# Fitting an antibody to RsfS

How does an antibody grip a surface where aromatic rings sit among charged and polar groups? This site on the ribosomal silencing factor RsfS, from Atribacterota, mixes them across helices, strands and loops. Covering a ring sheds water favorably, but burying a polar group carries a cost unless it finds a partner.

Target sequence: MYLKSNAKKIAIFFAQALEEKKAKDIVILDIKRISIIADYFIISTAQSTTHLKTLSNTIIKKLKESNINRNLIYEGNANTGWVLLDCGDVVIHLFSEEKRNYYHLEYIWQEAKKITAW

Starting antibody Fv: VH: EVQLLQSGAELVRPGALVKLSCKASGFTITKYIMHWVKQRPEQGLEWFGWIFPFSGNTIYDPKFQGKASITADTSSNTAYLQLSSLTSEDTAVYYCAGRNVYYGGIAYWGQGTSVTVSS VL: DVLMTQTPLSLPVSLGDQASISCRSSQSLMVFYGFIGLEWYLQKPGQSPKLLIYKVSNRASGVPDRFSGSGSGTDFTLKISRVEAEDLGVYYCFQTSEGPETFGGGTKLEIK

Folding the sequences together gives this model.
Amino acid sequence: MYLKSNAKKIAIFFAQALEEKKAKDIVILDIKRISIIADYFIISTAQSTTHLKTLSNTIIKKLKESNINRNLIYEGNANTGWVLLDCGDVVIHLFSEEKRNYYHLEYIWQEAKKITAW
Amino acid sequence: EVQLLQSGAELVRPGALVKLSCKASGFTITKYIMHWVKQRPEQGLEWFGWIFPFSGNTIYDPKFQGKASITADTSSNTAYLQLSSLTSEDTAVYYCAGRNVYYGGIAYWGQGTSVTVSS
Amino acid sequence: DVLMTQTPLSLPVSLGDQASISCRSSQSLMVFYGFIGLEWYLQKPGQSPKLLIYKVSNRASGVPDRFSGSGSGTDFTLKISRVEAEDLGVYYCFQTSEGPETFGGGTKLEIK
């Protein structure tokens, strides 16, 4: 599948991939009007270290399979409970439940429009 | 006029349970991270944990899990620290403190509650 | 857990001196987007702690400009350019980059 679409469609595509792999509490934050960091954040929760690794690998695989013209930067470590997958205008945050509660990113960005259905 | 007013001093026996309160005025605790900090006599500060009353989420230092329970009542704008199975090692001053998520450090501190565990 | 090591444990000074307090973390405090959760607090005798510095170098409201913070990675410094009597007490560094959050052991700033 080729995605030459804007950042919103790419964010939804990744959220669907995370949903297929049973990630919990998936949220897309539209931050383009409140920050220059990215257009969209995706935040989701993994239930284990192994699940977090699976989610990370799923995103990497989906990016490759879809020939999306974006570089991916992998930061963090599944063993620590927070992985960041930076695709430029779309940034994916994968958390353990503990780390998601600790950093509370969606509260920090609560002024962003949330997309929770796709 | 921001204030964190903590409950009064406690003198308790070993094995007892106490519940300390921390009432906020001048701000709404659902917009803050509410921390608890322990300081034994003539010793340093020791972080216990926090609650984010907006979500109800809590984080503890593992050393104090099972010893401490941090809760909040948003309707009364009050955070609580419950300590159980008290020993002499729990004799300390306990501070509550508030961090505004957007504006940096822990700017608001209660006056501290002295807990004395004596046999 | 992130260990925070402060030096010195005691810092005797004369009023008007420059003072420098070091804090070293057992691992980098850098989080994403350049955030470093390193803070400094002053506790005077019989008082609650007071925030001085957050995010390494930002002074809290009402803190005089003679206080400055610096550092990166694992090494952080609080400097007081001209110590005044109101500056005496125990200084703590604190990391909030990762839970459990941790204080340094404290540095007592006192008159020679």

Antibody residues carry HC or LC, for heavy or light chain, and residues without a prefix belong to the target. Numbering is sequential along each chain. The template is the best design so far. All structures and outcomes here are computed predictions, untested by experiment.

## Round 1: LC F32P + G99T

Q: What happens with proline in CDR-L1 and threonine in CDR-L3?

A: The variant is predicted to bind far worse. In the template, LC Phe32 rests on strand residues Glu75, Trp82 and Leu84, while LC Gly99 grazes Tyr102. The variant has no reliable placement, so contacts cannot explain the loss, and neither substitution can be singled out. The template stays.

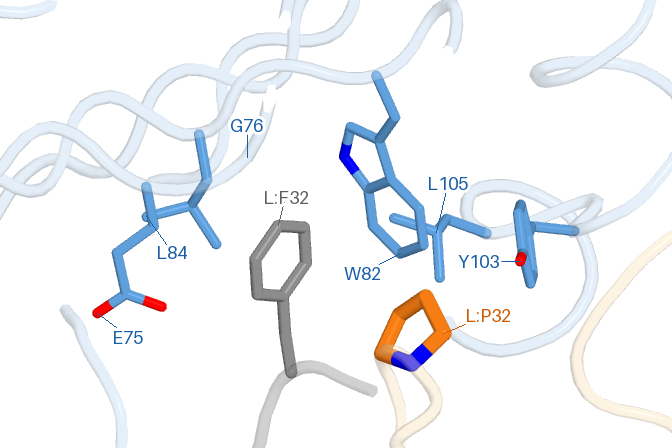
LC F32P is overlaid on the template's pose, with the old side chain gray, the new one orange and target residues, including Glu75, Trp82 and Leu84, blue. Dashes in these pictures mark polar contacts in a single prediction; the discussion ignores those that don't recur across predictions.

## Round 2: LC E98D

Q: Does shortening an acidic side chain in CDR-L3 matter?

A: Predicted binding is about the same. LC Glu98 only brushes Lys99, Tyr102 and Tyr103, whereas aspartate forms a salt bridge with Lys99. The cost of desolvating the charges may offset their attraction. The template is unchanged.

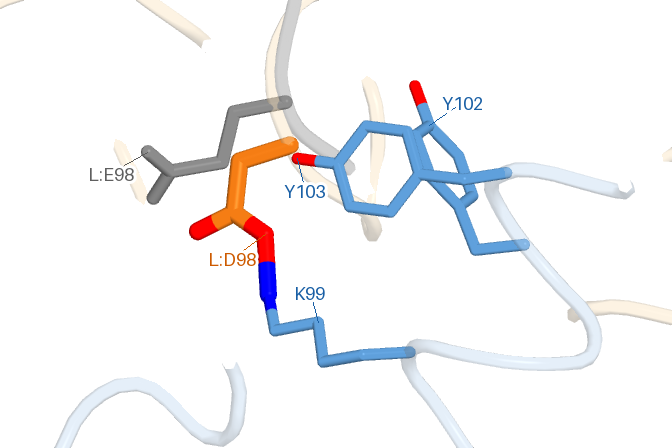
LC E98D is shown with target Lys99, Tyr102 and Tyr103.

## Round 3: LC E98D + G99T

Q: What if threonine joins that aspartate?

A: The modelled interaction holds roughly level. The Lys99 salt bridge appears again, and LC Thr99 lies against Tyr102, which glycine hardly reaches. The added contact brings no clear benefit, and neither substitution is kept.

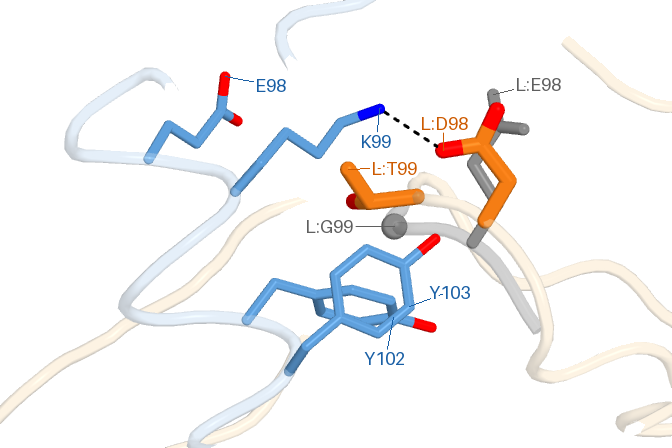
LC E98D + G99T appears beside target Glu98, Lys99, Tyr102 and Tyr103.

## Round 4: HC I33D + LC E98D

Q: How does the design fare with aspartates in both CDR-H1 and CDR-L3?

A: It is predicted to bind about as well as the template, which stays. HC Asp33 replaces isoleucine's nonpolar contact with a hydrogen bond to the loop residue His104. HC Trp50 also gains contact with His104, and LC Asp98 pairs with Lys99.

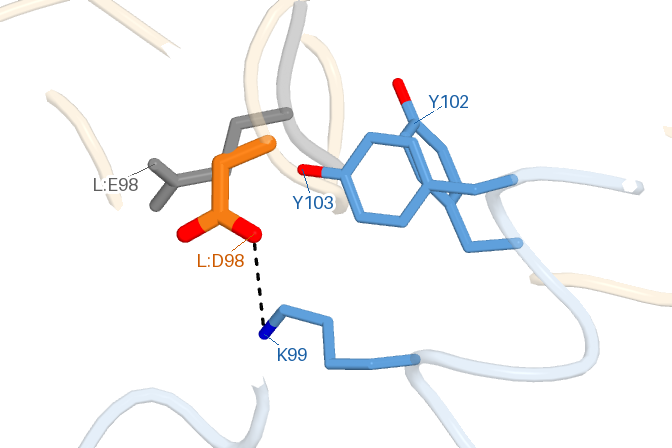
LC E98D is drawn near target Lys99, Tyr102 and Tyr103.

## Round 5: HC Y102F + LC F32L

Q: What follows when CDR-H3 gives up a hydroxyl and CDR-L1 a ring?

A: Predicted binding hardly moves. HC Phe102 lacks tyrosine's hydrogen bond to Gln110 but touches Tyr107 as well as Ile108, and HC Trp50 reaches His104. LC Leu32 covers the same strand residues as phenylalanine, suggesting that aromaticity is dispensable there. The template stands.

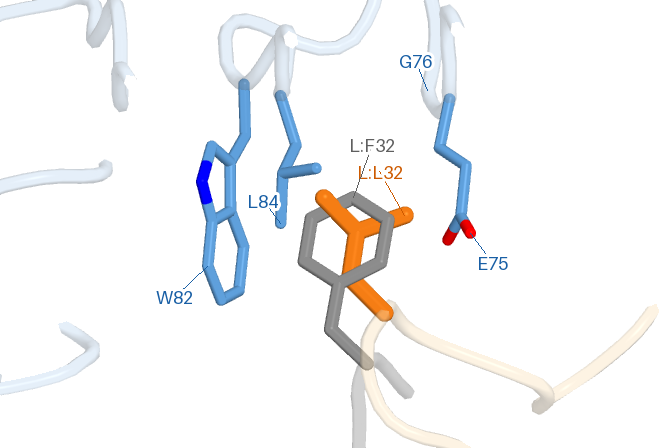
LC F32L faces target Glu75, Gly76, Trp82 and Leu84.

## Round 6: HC I33D + LC F32P

Q: What does the CDR-H1 aspartate do alongside the CDR-L1 proline?

A: The modelled interaction gets far stronger, and both enter the template. HC Asp33 hydrogen-bonds to His104, which HC Trp50 now touches. LC Pro32 keeps phenylalanine's partners and adds Gly76. Nearby, LC Tyr33 leaves Ile37 and gains a backbone hydrogen bond to Glu75, while LC Glu98 forms a salt bridge with Lys99.

Proline restricts the backbone and may settle the loop against the strands. Yet neither substitution brings a gain in its earlier pairing, so the benefit seems to depend on context.

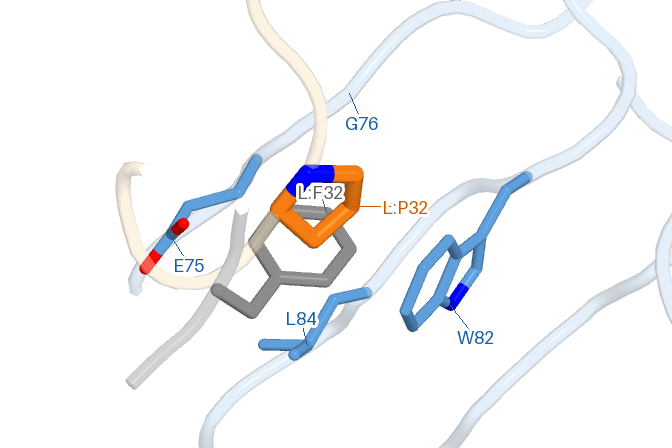
LC F32P is shown against target Glu75, Gly76, Trp82 and Leu84.

## Round 7: LC Y33N

Q: What comes of exchanging the neighboring tyrosine for a small amide?

A: The variant is predicted to bind better and becomes the template. LC Tyr33's contacts with Leu84 and His93 and its backbone bond to Glu75 give way to asparagine resting on Trp82. LC Val31 gains Tyr103, although LC Pro32 loses Leu84 and HC Asn57 loses its hydrogen bond to Asn101. A smaller residue may seat the loop more comfortably, but these mixed changes do not establish why.

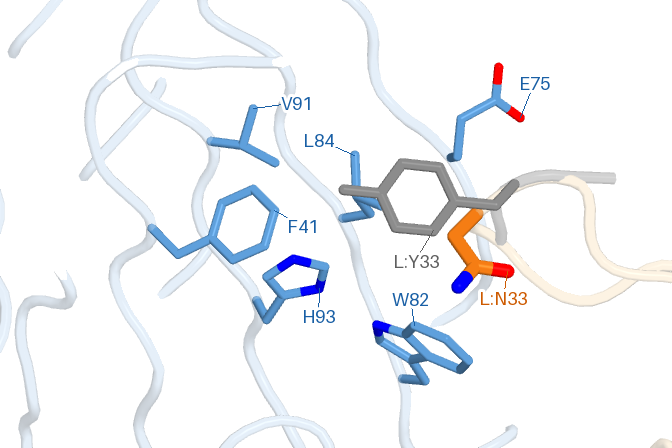
LC Y33N appears among target Phe41, Glu75, Trp82, Leu84 and His93.

## Round 8: HC F54Y

Q: Does adding a hydroxyl to this CDR-H2 ring make a difference?

A: Predicted binding is essentially unchanged. Either ring lies against the helical Tyr107, and the hydroxyl finds no new partner. The template keeps phenylalanine.

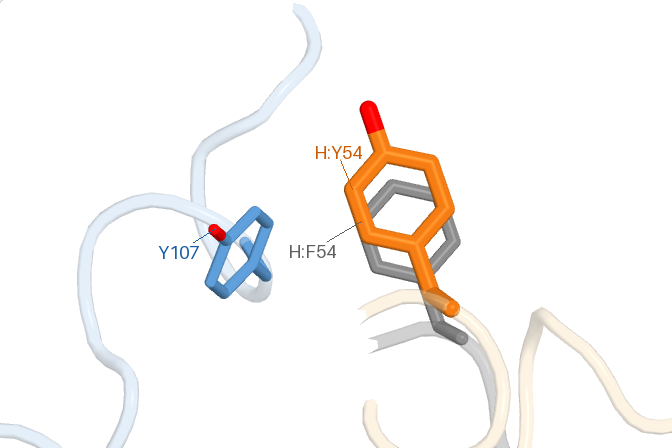
HC F54Y is drawn beside target Tyr107.

## Round 9: HC F54Y + LC E98D + G99T + E101D

Q: And if that tyrosine accompanies three CDR-L3 substitutions?

A: The modelled interaction gets stronger, and all four are carried forward. LC Asp98 turns what is a glancing contact in this template into a salt bridge with Lys99. LC Thr99 leans on Lys99 and Tyr102, where glycine offers little. LC Asp101 preserves glutamate's hydrogen bond and packing with Tyr102, and HC Tyr54 stays on Tyr107.

Elsewhere, HC Asp33 adds packing against His104, HC Asn57 recovers its bond to Asn101, and LC Pro32 regains Leu84. Shorter acids may fit the helix more closely, but LC E101D is not tested alone, so credit belongs to the combination.

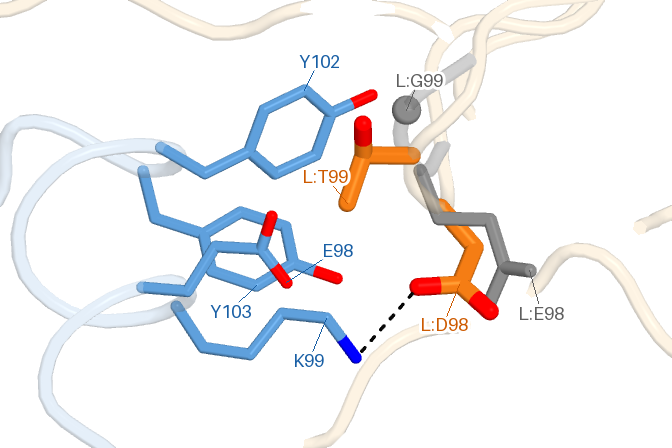
LC E98D + G99T is shown with target Glu98, Lys99, Tyr102 and Tyr103.

## Round 10: HC N57I

Q: What happens when a CDR-H2 amide becomes a hydrocarbon?

A: The variant is predicted to bind much as before and is not adopted. Isoleucine touches Asn101 without the hydrogen bond, and HC Ile59 joins it there. HC Asp33 loses packing with His104, as do HC Val101 and HC Tyr102 with Tyr107. The bond to Asn101 appears dispensable.

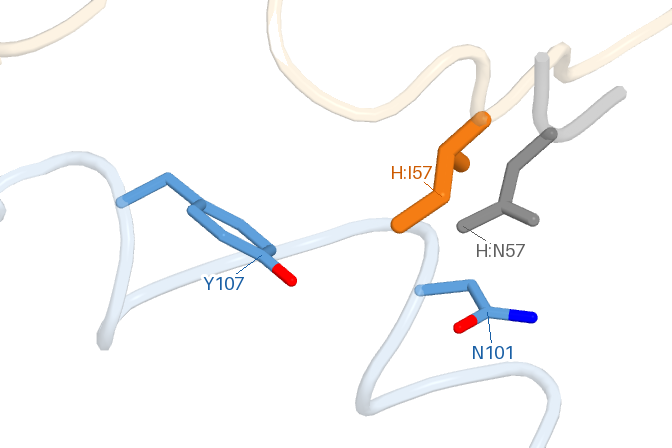
HC N57I appears with target Asn101 and Tyr107.

## Round 11: HC F52Y + Y103V + LC P32L + D98K

Q: What results from altering two rings, replacing the proline and reversing a charge?

A: The modelled interaction gets far weaker, so the template stays. There, HC Phe52 touches His104 and Tyr107, HC Tyr103 meets Ile108, LC Pro32 covers the strand patch and LC Asp98 pairs with Lys99. A lysine facing Lys99 could be repelled, but without a dependable structure for the variant, the cause remains open.

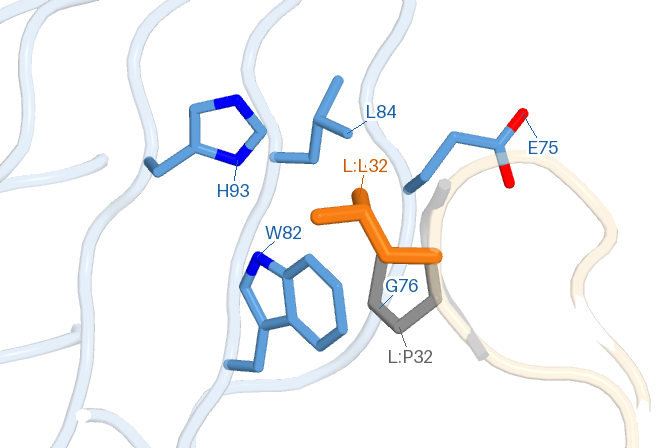
LC P32L is overlaid on the template's pose near target Glu75, Gly76, Trp82, Leu84 and His93.

## Round 12: LC P32L

Q: What does that leucine do alone?

A: The variant is predicted to bind worse, and proline is retained. Leucine still reaches Glu75, Trp82 and Leu84 but misses Gly76. Proline's compact shape or backbone constraint thus seems to supply something that hydrophobicity alone does not.

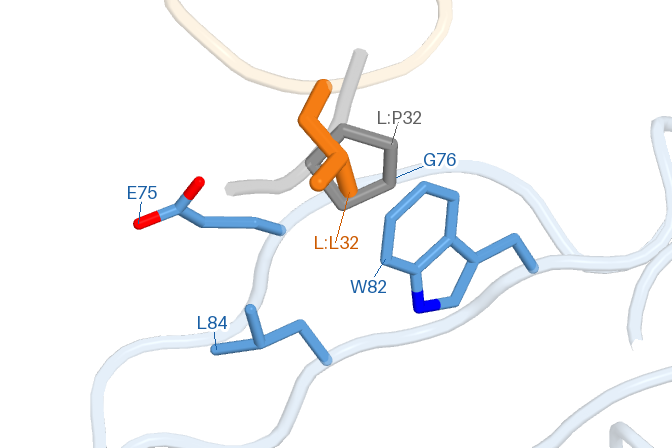
LC P32L is drawn with target Glu75, Gly76, Trp82 and Leu84.

## Round 13: HC N57I + I59P

Q: How does CDR-H2 respond to isoleucine and proline together?

A: Predicted binding is far worse, and the template is kept. The substituted positions still touch Asn101 and Tyr102, respectively, though the Asn101 hydrogen bond and HC Asp33's packing with His104 disappear. HC N57I alone incurs both losses with little effect, which implicates HC Pro59 in this pairing. It may distort the backbone, something the contacts do not reveal.

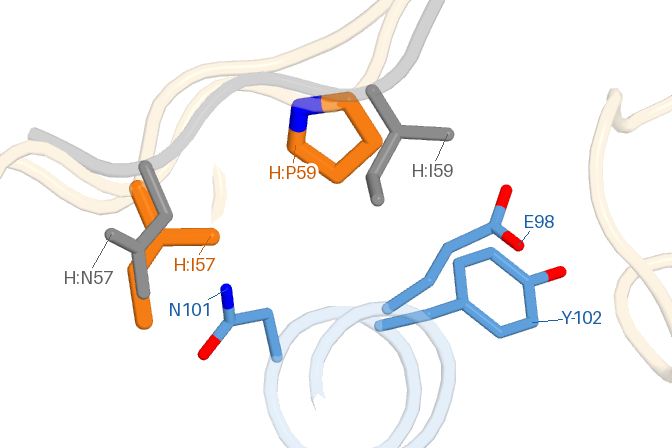
HC N57I + I59P is shown beside target Glu98, Asn101 and Tyr102.

## Round 14: HC D33Y + N57M + LC V31I + P32A

Q: What if two polar HC residues grow while CDR-L1 is reshaped?

A: The variant is predicted to bind far worse and is set aside. In the template, HC Asp33 and HC Asn57 hydrogen-bond to His104 and Asn101, LC Val31 touches Trp82 and Tyr103, and LC Pro32 sits on the strands. Tyrosine might crowd His104 and alanine might loosen CDR-L1, but the modelled complex is too uncertain to tell.

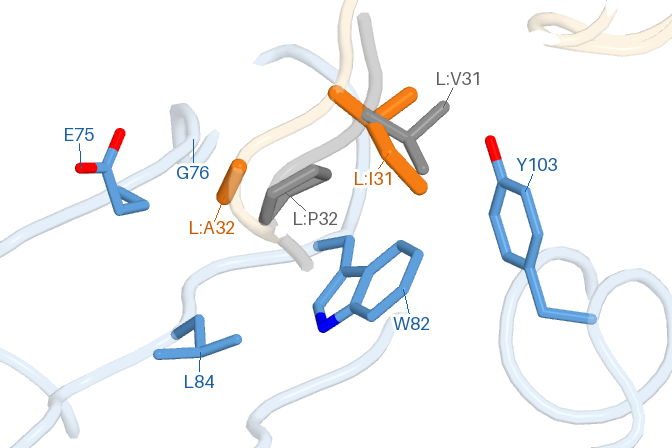
LC V31I + P32A is laid onto the template's pose beside target Glu75, Gly76, Trp82, Leu84 and Tyr103.

## Round 15: HC W50Y + LC P32V + S97I + D98E

Q: What comes of a smaller ring, two branched side chains and a longer acid?

A: The modelled interaction gets far weaker, leaving the template in place. The substitutions affect HC Trp50 against Tyr102 and His104, LC Pro32 on the strands, LC Ser97 with its backbone bond to Tyr103, and LC Asp98 opposite Lys99. No trustworthy arrangement emerges to show which is responsible.

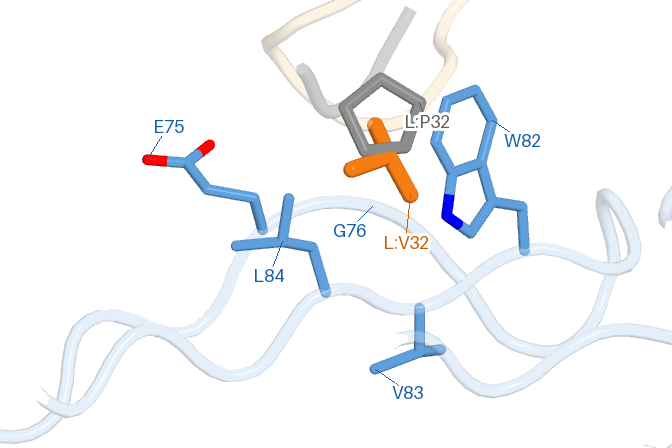
LC P32V appears with target Glu75, Gly76, Trp82, Val83 and Leu84.

## The resulting design

The best design is the round 9 template, carrying HC I33D + F54Y and LC F32P + Y33N + E98D + G99T + E101D. It is predicted to bind far better than the start, with a confidently modelled interface. It includes both substitutions rejected in round 1, a reminder of how much the surroundings matter.

Final sequence: VH: EVQLLQSGAELVRPGALVKLSCKASGFTITKYDMHWVKQRPEQGLEWFGWIFPYSGNTIYDPKFQGKASITADTSSNTAYLQLSSLTSEDTAVYYCAGRNVYYGGIAYWGQGTSVTVSS VL: DVLMTQTPLSLPVSLGDQASISCRSSQSLMVPNGFIGLEWYLQKPGQSPKLLIYKVSNRASGVPDRFSGSGSGTDFTLKISRVEAEDLGVYYCFQTSDTPDTFGGGTKLEIK

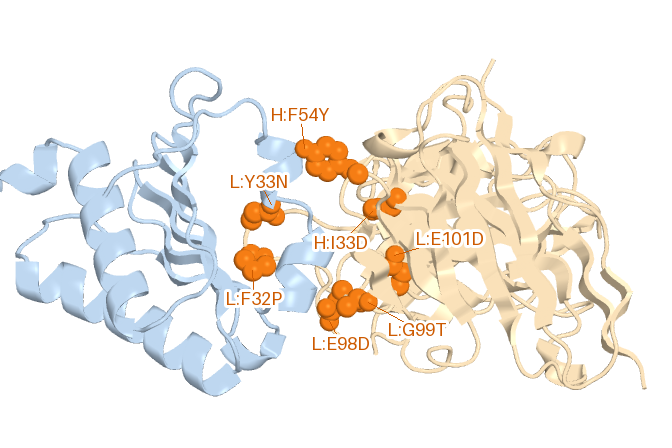
The whole final complex shows the target in pale blue, the antibody in pale orange and side chains that differ from the start as orange spheres.

## What this target wants

Around His104, Tyr107 and Ile108, the predictions favor aromatic cover from HC positions 50, 52, 54, 102 and 103, with a short hydrogen-bonding aspartate at HC 33. On the Trp82 strand patch, they favor compact residues: proline at LC 32, in the company of HC Asp33, and asparagine at LC 33. Along Lys99, Tyr102 and Tyr103, they favor short acids at LC 98 and 101 together with LC Thr99, while LC 96 and 97 supply backbone hydrogen bonds.

HC 54 tolerates phenylalanine or tyrosine, and HC 57 asparagine or isoleucine. The predictions argue against proline at HC 59, against replacing LC Pro32 in this setting and, less certainly, against a positive charge facing Lys99. They also caution against judging a substitution by a new salt bridge or hydrogen bond alone.